The target is an AraC effector-binding domain-containing protein from Thalassotalea marina, possibly just one domain of it.

Target sequence: MPIEQEKFTVSIINLPDIQVATLRHIGDPNNVMTTVGKFIEWRRQYHTPPSVSDTYNLLYADPDDVEPQDYQFDICAQTDQPIENQDYGVFTQKIAGGRYAMLKFTGPDSQLSYPLSYLYGTWLEQQGHELRDAPCVIKRIKMFPDVPHHLTEIEILLPIN

The binder is a nanobody, numbered sequentially along its chain.

Starting sequence: QVQLQESGGGLVQAGGSLRLSCAASGSISRFFFMGWYRQAPGKQRELVAVIRGTNALYADSVKGRFTISRDNAKNTVYLQMDSLRPEDTAVYYCNALELGPSPRLYWGQGTQVTVSS

Backbone model:
């Protein structure tokens, strides 16, 4: 019995299309916190705080893995309505619906390689599922500073066929 | 296309050491993580270690004996294996996760490690 399988519970779920308000950072990773701060202010002004709007990230790249000018980081908030005002550069996009493998993970983002290595390297092969041509999605459930980093909770959503 | 090539395997006596290397080549971005799995005869492939940036995670069975490290400039991952035991005998595979709009996990072809008593 593989030890990794007993440490993680993976569910297969079906999601609808999720409409998200997005602030996209393109460029030097050292400026990401400015973009994060801008989005937090937008959420406060437009009444989309995490308590009423789910928070998502799309996993495109690690900042160490690309040239600074090519780095992209999408900060997303679920919204029921299209964005009417783009003063902050916030735009609407969709996280495509369909089948997802979902893994709940408690711990800091510095440890994400463990659940991701399990999903991509062990779970997919053992279960025989195929990846969709779409990015991996992180749903943020409990976030710093509301909880300490070691108690941060996420759902890792791996799009599958 | 990305190719991963392991090296450094071989025969070693119990208590000995080996250092595995895995180099990525081809039309590649840098990887989100790189890691090592192993498969002993008749067993399922199991995670040994994974590294993202400077953050390393280890299987309980190898903590304190194995060290994973990464040279991002060379897209190379290493596994230093100390205090080797016969139970460490396996084919060792490296892997690397490329993130992006279409994530992909790449695997090497494996290198044999045999630990004699």
């Amino acid at each position: 019995m593989p030890i990794e399988q007993e440490k993680f519970t993976v569910s297969i779920i079906n999601l609808p299309d999720i409409q998200v308000a997005t602030l996209r950072h393109i460029g030097d990773p050292n400026n990401v916190m400015t973009t994060v701060g801008k989005f937090i202010e937008w959420r406060r002004q437009y009444h989309t705080p995490p308590s009423v709007s789910d928070t998502y990230n799309l996993l495109y790249a690690d900042p160490d893995d690309v040239e600074p000018q090519d780095y992209q980081f999408d900060i997303c908030a679920q919204t029921d309505q299209p964005i009417e005002n783009q003063d902050y550069g916030v735009f609407t996009q969709k996280i495509a619906g369909g089948r997802y493998a979902m893994l709940k993970f408690t711990g800091p983002d510095s440890q994400l390689s463990y659940p991701l290595s399990y999903l991509y390297g062990t779970w997919l092969e053992q279960q025989g599922h195929e990846l969709r041509d779409a990015p991996c999605v992180i749903k943020r459930i409990k976030m710093f500073p509301d909880v300490p980093h070691h108690l941060t909770e996420i759902e890792i959503l791996l799009p599958i066929n | 296309q990305v190719q991963l090539q392991e090296s450094g395997g071989g025969l070693v006596q119990a208590g000995g050491s080996l250092r595995l290397s895995c180099a990525a080549s081809g039309s590649i971005s840098r990887f989100f993580f790189m890691g090592w799995y192993r498969q002993a005869p008749g067993k399922q492939r199991e995670l040994v270690a994974v590294i993202r940036g400077t953050n390393a995670l280890y299987a309980d069975s190898v903590k304190g004996r194995f060290t994973i490290s990464r040279d991002n400039a060379k897209n190379t991952v290493y596994l230093q294996m100390d205090s080797l035991r016969p139970e460490d005998t396996a084919v060792y595979y490296c892997n690397a996760l490329e993130l992006g709009p279409s994530p992909r996990l790449y695997w090497g072809q494996g290198t044999q490690v045999t630990v004699s008593s």

The site centres on a helical stretch of the target, Leu112 to Gln126, flanked by a partly acidic loop from Leu59 to Val66 and another loop around Pro135. All structures and binding outcomes here are computed, not measured. Each mutant is made from and compared with the parent, the best design so far. Mutated residues are always the binder's.

## Mutant 1: position 54

Thr54 to Gly trims a CDR2 residue that has no steady target contact. The predicted influence on binding is neutral, and the parent stays. Gly54 makes no steady contact either, which probably explains the tie, although binder Tyr37 loses a hydrogen bond to target Thr122.

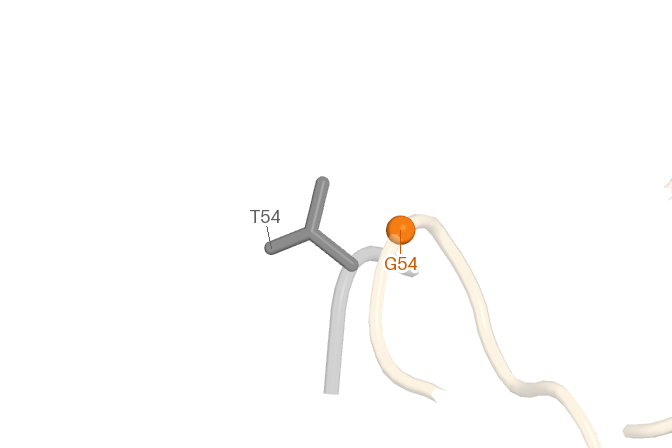
Thr54 to Gly, with no target residue near enough to draw; close-ups show old side chains in gray, new ones in orange and target residues in blue. Here and below, any dashes link polar atoms that lie close in one sampled model; only those that persist from model to model count as bonds in the text.

## Mutant 2: position 32

Phe32 to Leu replaces a CDR1 ring that rests against target Asp62 and Leu116. The result is a predicted loss, so Phe32 stays. The mutant cannot be placed reliably on the target. Leucine is hydrophobic too, but may lack the reach and flat face to bridge these residues.

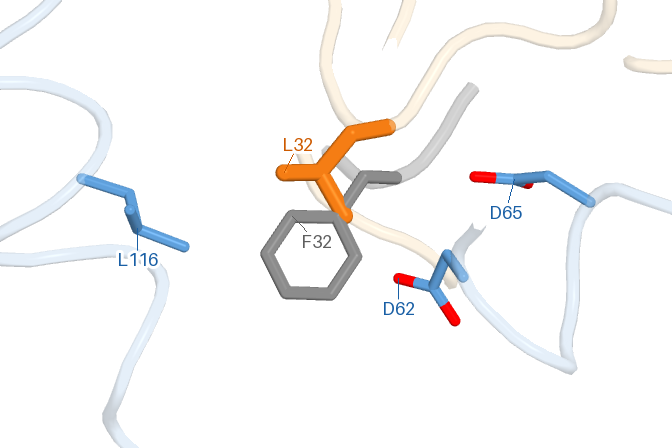
Phe32 to Leu beside target Asp62, Asp65 and Leu116.

## Mutant 3: position 57

Leu57 to Tyr changes a CDR2 residue lying against target Tyr114. The binding outlook is likely positive, and this becomes the parent. Tyr57 keeps that contact and also reaches target Gln111. A larger aromatic side chain with a polar tip plausibly suits this mixed aromatic and polar patch.

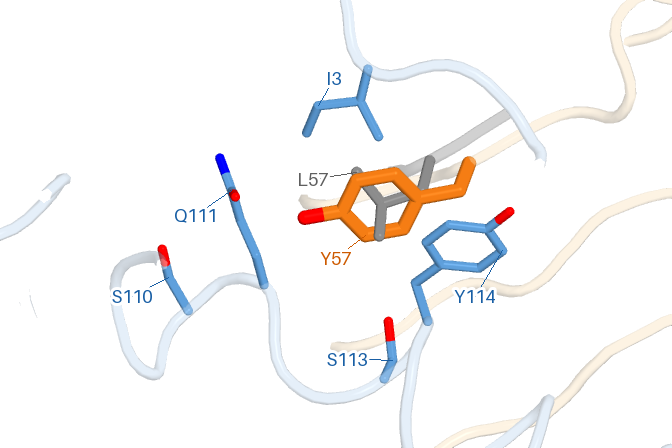
Leu57 to Tyr near target Ile3, Gln111 and Tyr114.

## Mutant 4: positions 99 and 101

Leu99 to Ile and Pro101 to Ala both alter CDR3. In the parent, Leu99 touches target Leu59 and Ala61, and Pro101 touches target Tyr60. Binding is predicted to be tighter, and both mutations are carried forward.

Ile99 adds target Tyr60 to its contacts, and Ala101 forms a backbone-to-backbone hydrogen bond with target Ala134, while binder Tyr57 lets go of target Gln111. Replacing proline frees a backbone NH and relaxes the loop, which may permit the new bond. Either mutation, or both, could account for the gain.

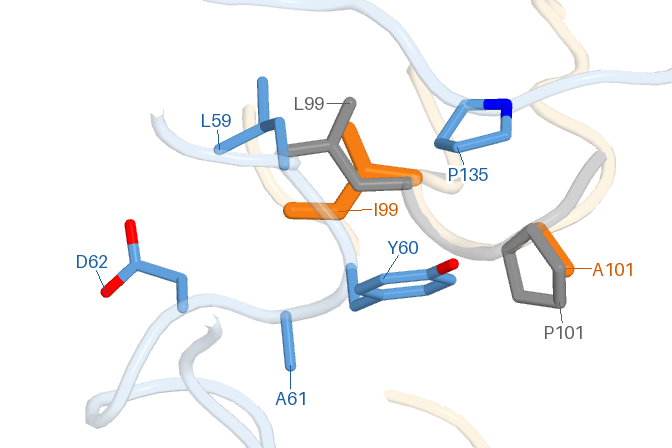
Leu99 to Ile and Pro101 to Ala near target Leu59, Tyr60, Ala61 and Pro135.

## Mutant 5: positions 30 and 31

Arg30 to Glu comes with Phe31 to Ala in CDR1. Arg30 hydrogen-bonds to the backbone of target Asp64 and lies against Asp65, which Phe31 only grazes. Modelling suggests much poorer binding, and the parent stays. No dependable binding pose emerges. A negative charge beside this acidic loop could be repelled, though shrinking residue 31 may contribute.

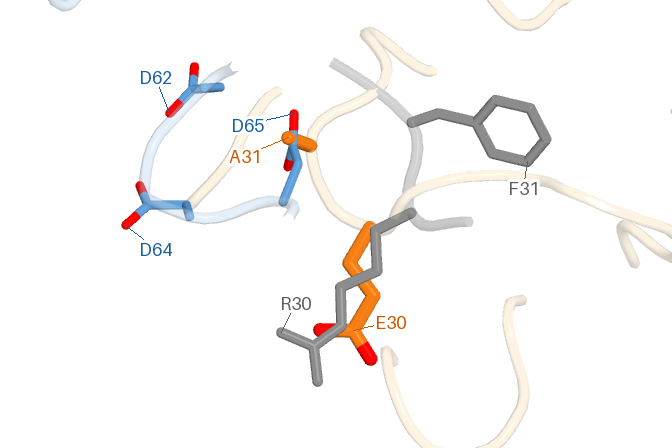
Arg30 to Glu and Phe31 to Ala, overlaid on the parent's pose near target Asp62, Asp64 and Asp65.

## Mutant 6: position 97

Leu97 to Met changes a CDR3 residue that sits against target Tyr120. This seems to hurt predicted binding badly, so Leu97 stays. The mutant's placement is uncertain. Since the mutation comes alone, a reasonable inference is that Tyr120 favors compact, branched leucine over longer, more flexible methionine.

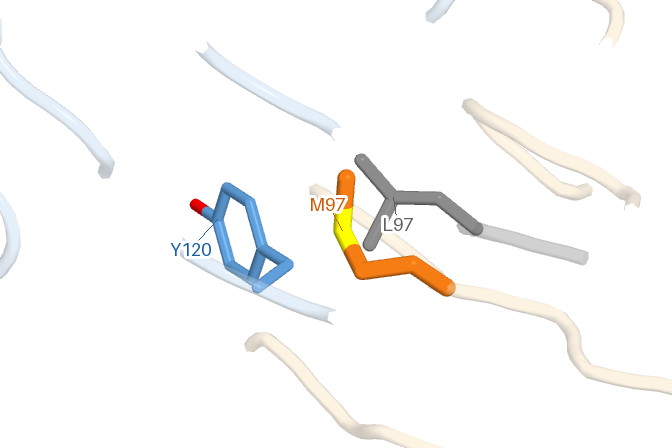
Leu97 to Met beside target Tyr120.

## Mutant 7: positions 32 and 55

Phe32 to Leu is now paired with Asn55 to Lys. Phe32 contacts target Asp62 and Leu116, while Asn55 in CDR2 just brushes target Ser110. The pair is predicted to strongly disfavor binding and is dropped. No convincing complex forms in the model. Leu32 is already unfavorable alone, so little can be concluded about Lys55.

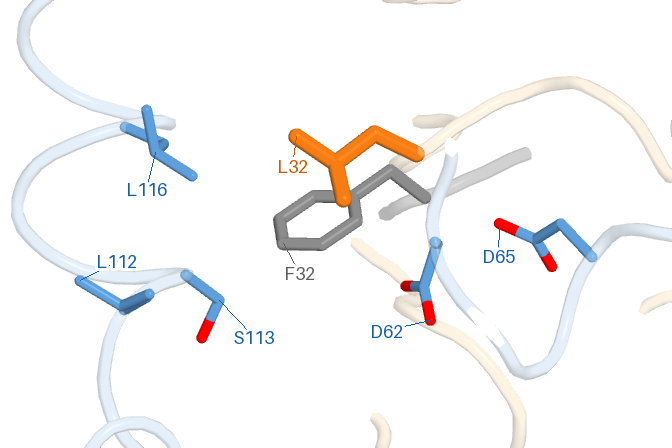
Phe32 to Leu near target Asp62, Leu112 and Leu116.

## Mutant 8: positions 31 and 105

Phe31 to Trp enlarges a residue that skims target Asp65, and Leu105 to Ile reshapes a CDR3 contact with target Tyr120. The computed result is a large loss, and the parent stays.

Trp31 still only skims Asp65, while Ile105 keeps Tyr120 and adds target Leu131. Binder Arg70 gains a salt bridge to target Asp65, but binder Phe33 loses target Ser113, and binder Tyr37 loses its bond to the backbone of target Thr122. These mixed changes do not explain so large a drop.

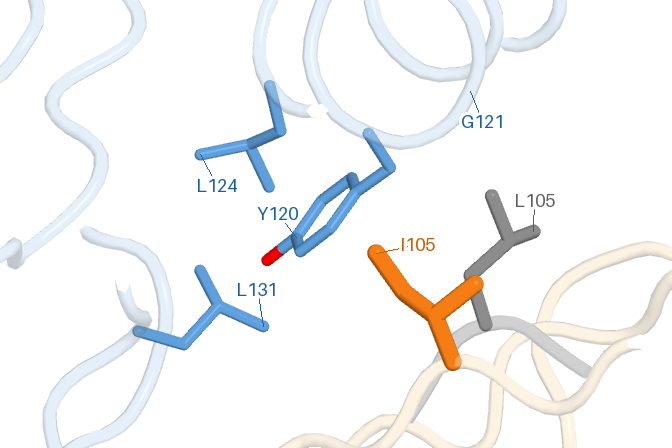
Leu105 to Ile near target Tyr120, Leu124 and Leu131.

## Mutant 9: positions 50 and 57

Val50 to Leu and Tyr57 to Phe both fall in CDR2. Val50 touches target Ser113 and Ser117. In the current parent, Tyr57 leans on target Ile3 and Tyr114, hydrogen-bonding to the former's backbone and to the latter. The binding outlook is likely negative, and neither mutation is kept.

Leu50 touches the same serines, but Phe57 retains only its packing against Tyr114. Binder Tyr37 also loses both bonds to target Thr122. The missing hydroxyl is a plausible cause, though the bulkier Leu50 could also shift the fit.

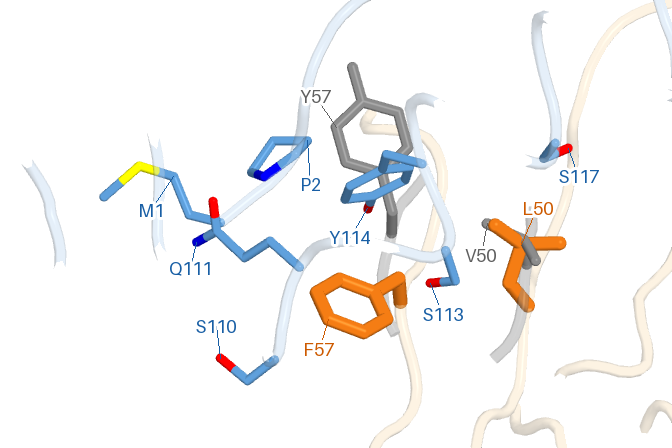
Tyr57 to Phe and Val50 to Leu near target Ser113, Tyr114 and Ser117.

## Mutant 10: position 32

Phe32 to Leu is tried alone on the current parent, where the ring still meets target Asp62 and Leu116. Binding is predicted to be far looser, and Phe32 stays. Again the model finds no reliable pose, suggesting that the mutations adopted so far cannot compensate for this ring.

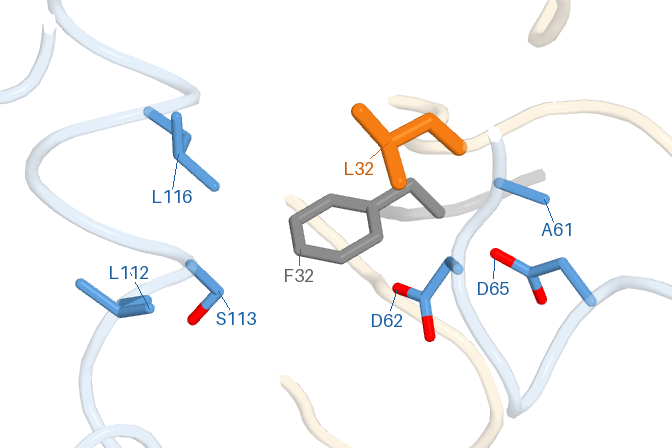
Phe32 to Leu near target Ala61, Asp62 and Leu116.

## Mutant 11: positions 32 and 103

Phe32 to Trp enlarges the ring facing target Asp62 and Leu116, while Pro103 to Leu replaces a CDR3 residue nestled against target Tyr120 and Pro135. Modelling points to much weaker binding, and the parent stays. The binder has no well-defined placement. Tryptophan may be too bulky, or CDR3 may need proline's rigidity; this pair cannot tell us which.

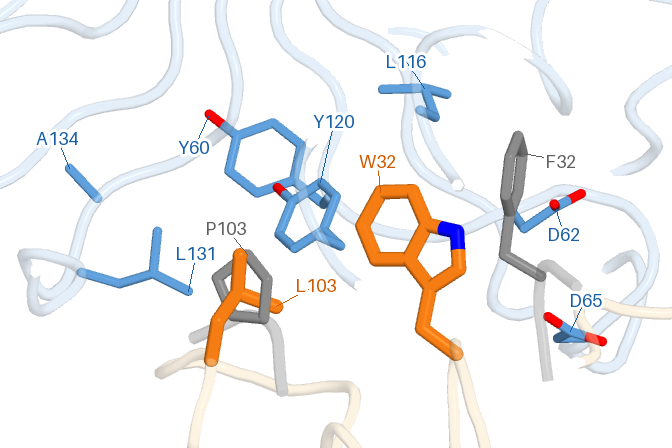
Pro103 to Leu and Phe32 to Trp near target Asp62, Leu116 and Tyr120.

## Mutant 12: positions 57 and 100

Tyr57 to Leu restores the starting residue where tyrosine engages target Ile3 and Tyr114. Gly100 to Thr adds a side chain where the CDR3 backbone hydrogen-bonds to that of target Tyr60. The pair appears to harm predicted binding severely and is discarded.

No trustworthy pose results. Leu57 allows a pose in the starting design, which casts suspicion on Thr100, whose branched side chain may obstruct the close backbone approach. Neither mutation is isolated here, however.

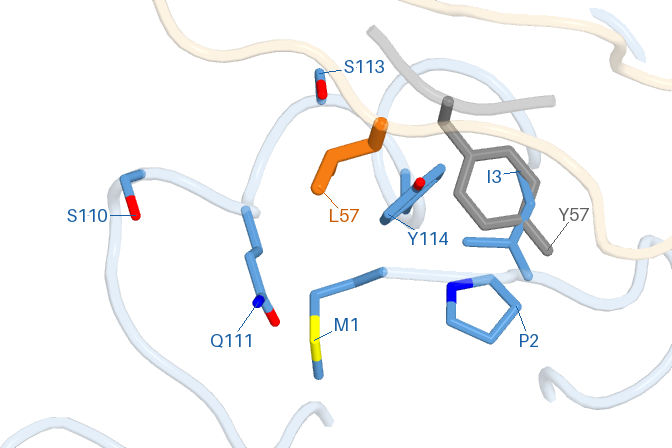
Tyr57 to Leu near target Ile3, Gln111 and Tyr114.

## Mutant 13: positions 57 and 100

Tyr57 to Asp and Gly100 to Glu put acids at the positions contacting target Ile3 and Tyr114, and the Tyr60 backbone, respectively. They are predicted to disfavor binding heavily, so the parent stays. The modelled complex is again unreliable. Losing the ring, crowding the glycine position and adding negative charge against an acidic target could each contribute.

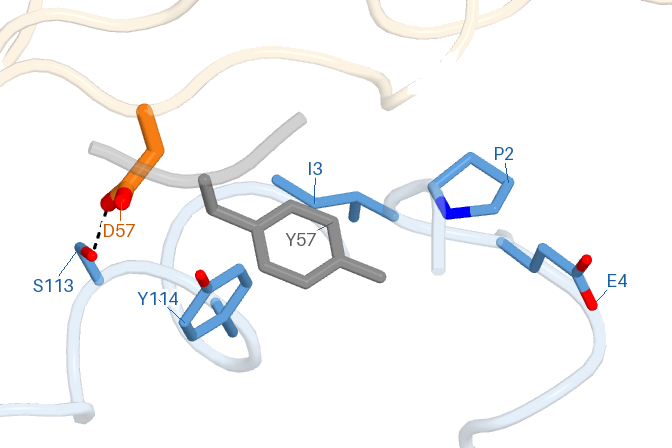
Tyr57 to Asp near target Ile3, Glu4 and Tyr114.

## Mutant 14: positions 30 and 31

Arg30 to Asn accompanies Phe31 to Leu. Arg30 bonds to the backbone of target Asp64 and touches Asp65, which Phe31 hardly reaches. The result is a predicted gain, and this becomes the parent.

Asn30 hydrogen-bonds to the backbone of target Tyr60 and fits against Ala61 and Val66, while Leu31 lightly touches Asp62 and Asp65. Binder Phe32 gains target Leu112, and binder Arg70 forms a salt bridge with target Asp65. The smaller pair may let CDR1 settle closer, though the credit cannot be divided. Positive charge at 30 appears dispensable, so mutant 5 more likely suffers from its glutamate or alanine.

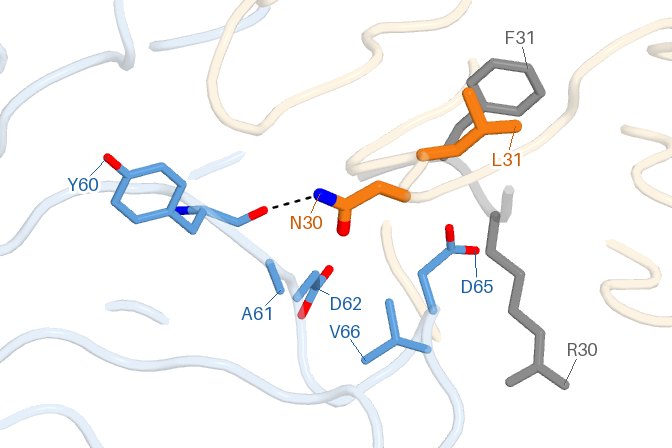
Arg30 to Asn and Phe31 to Leu near target Tyr60, Ala61, Asp65 and Val66, with the earlier binder overlaid on the new pose.

## Mutant 15: positions 33 and 105

Phe33 to Val shrinks a CDR1 residue covering target Ser113, Leu116 and Ser117, and Leu105 to Tyr enlarges a contact with target Tyr120. The predicted binding outlook is strongly negative, and the parent stays. No stable placement is found. Valine may leave a gap over the helix, tyrosine may crowd Tyr120, or both.

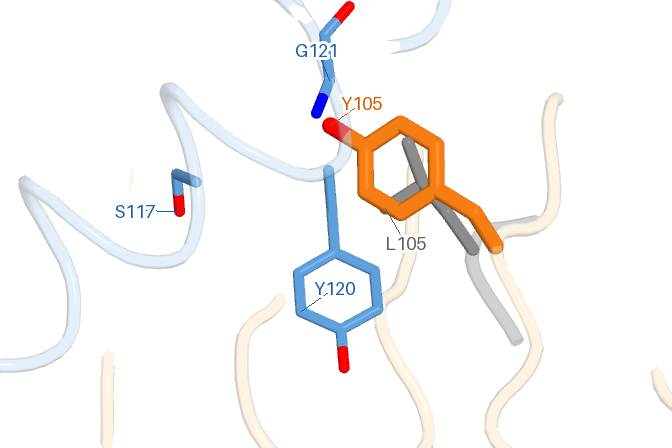
Leu105 to Tyr near target Ser117, Tyr120 and Gly121.

## What this target favors

The best design is mutant 14, carrying Asn30, Leu31, Tyr57, Ile99 and Ala101. Its interface is modelled confidently, and it is predicted to bind far better than the starting nanobody.

Final sequence: QVQLQESGGGLVQAGGSLRLSCAASGSISNLFFMGWYRQAPGKQRELVAVIRGTNAYYADSVKGRFTISRDNAKNTVYLQMDSLRPEDTAVYYCNALEIGASPRLYWGQGTQVTVSS

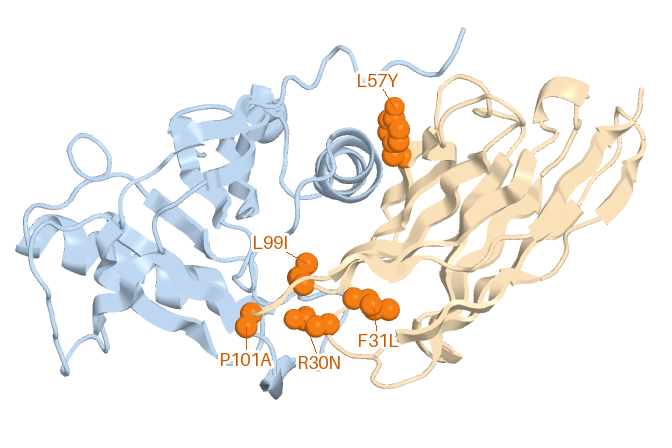
The final complex, with the target in pale blue, the binder in pale orange and side chains that differ from the start as orange spheres.

The predictions favor hydrophobic side chains of closely matched shape along the target's helical stretch: binder Phe32 and Phe33 over Leu116, and binder Leu97, Pro103 and Leu105 around Tyr120. Against target Tyr114, they favor tyrosine at binder position 57, offering both a ring and a hydroxyl. The evidence is clearest at 32, 57 and 97, where mutations are tested alone.

Along the target's loops, they favor small, neutral Asn30 paired with Leu31, and Ile99 followed by Gly100 and Ala101, whose backbones bond to target Leu59 and Ala134 in the final model. Polar contacts complete the interface, though none of these is tested by mutation: binder Arg45, Arg52 and Arg70 pair with target Glu125, Asp62 and Asp65, respectively, and binder Tyr37 bonds to Ser117 and Thr122.

The predictions argue against leucine at 32 and methionine at 97. On the weaker evidence of paired mutations, they also discourage acids at 30, 57 or 100, adding a side chain to Gly100, and reshaping 33, 103 or 105.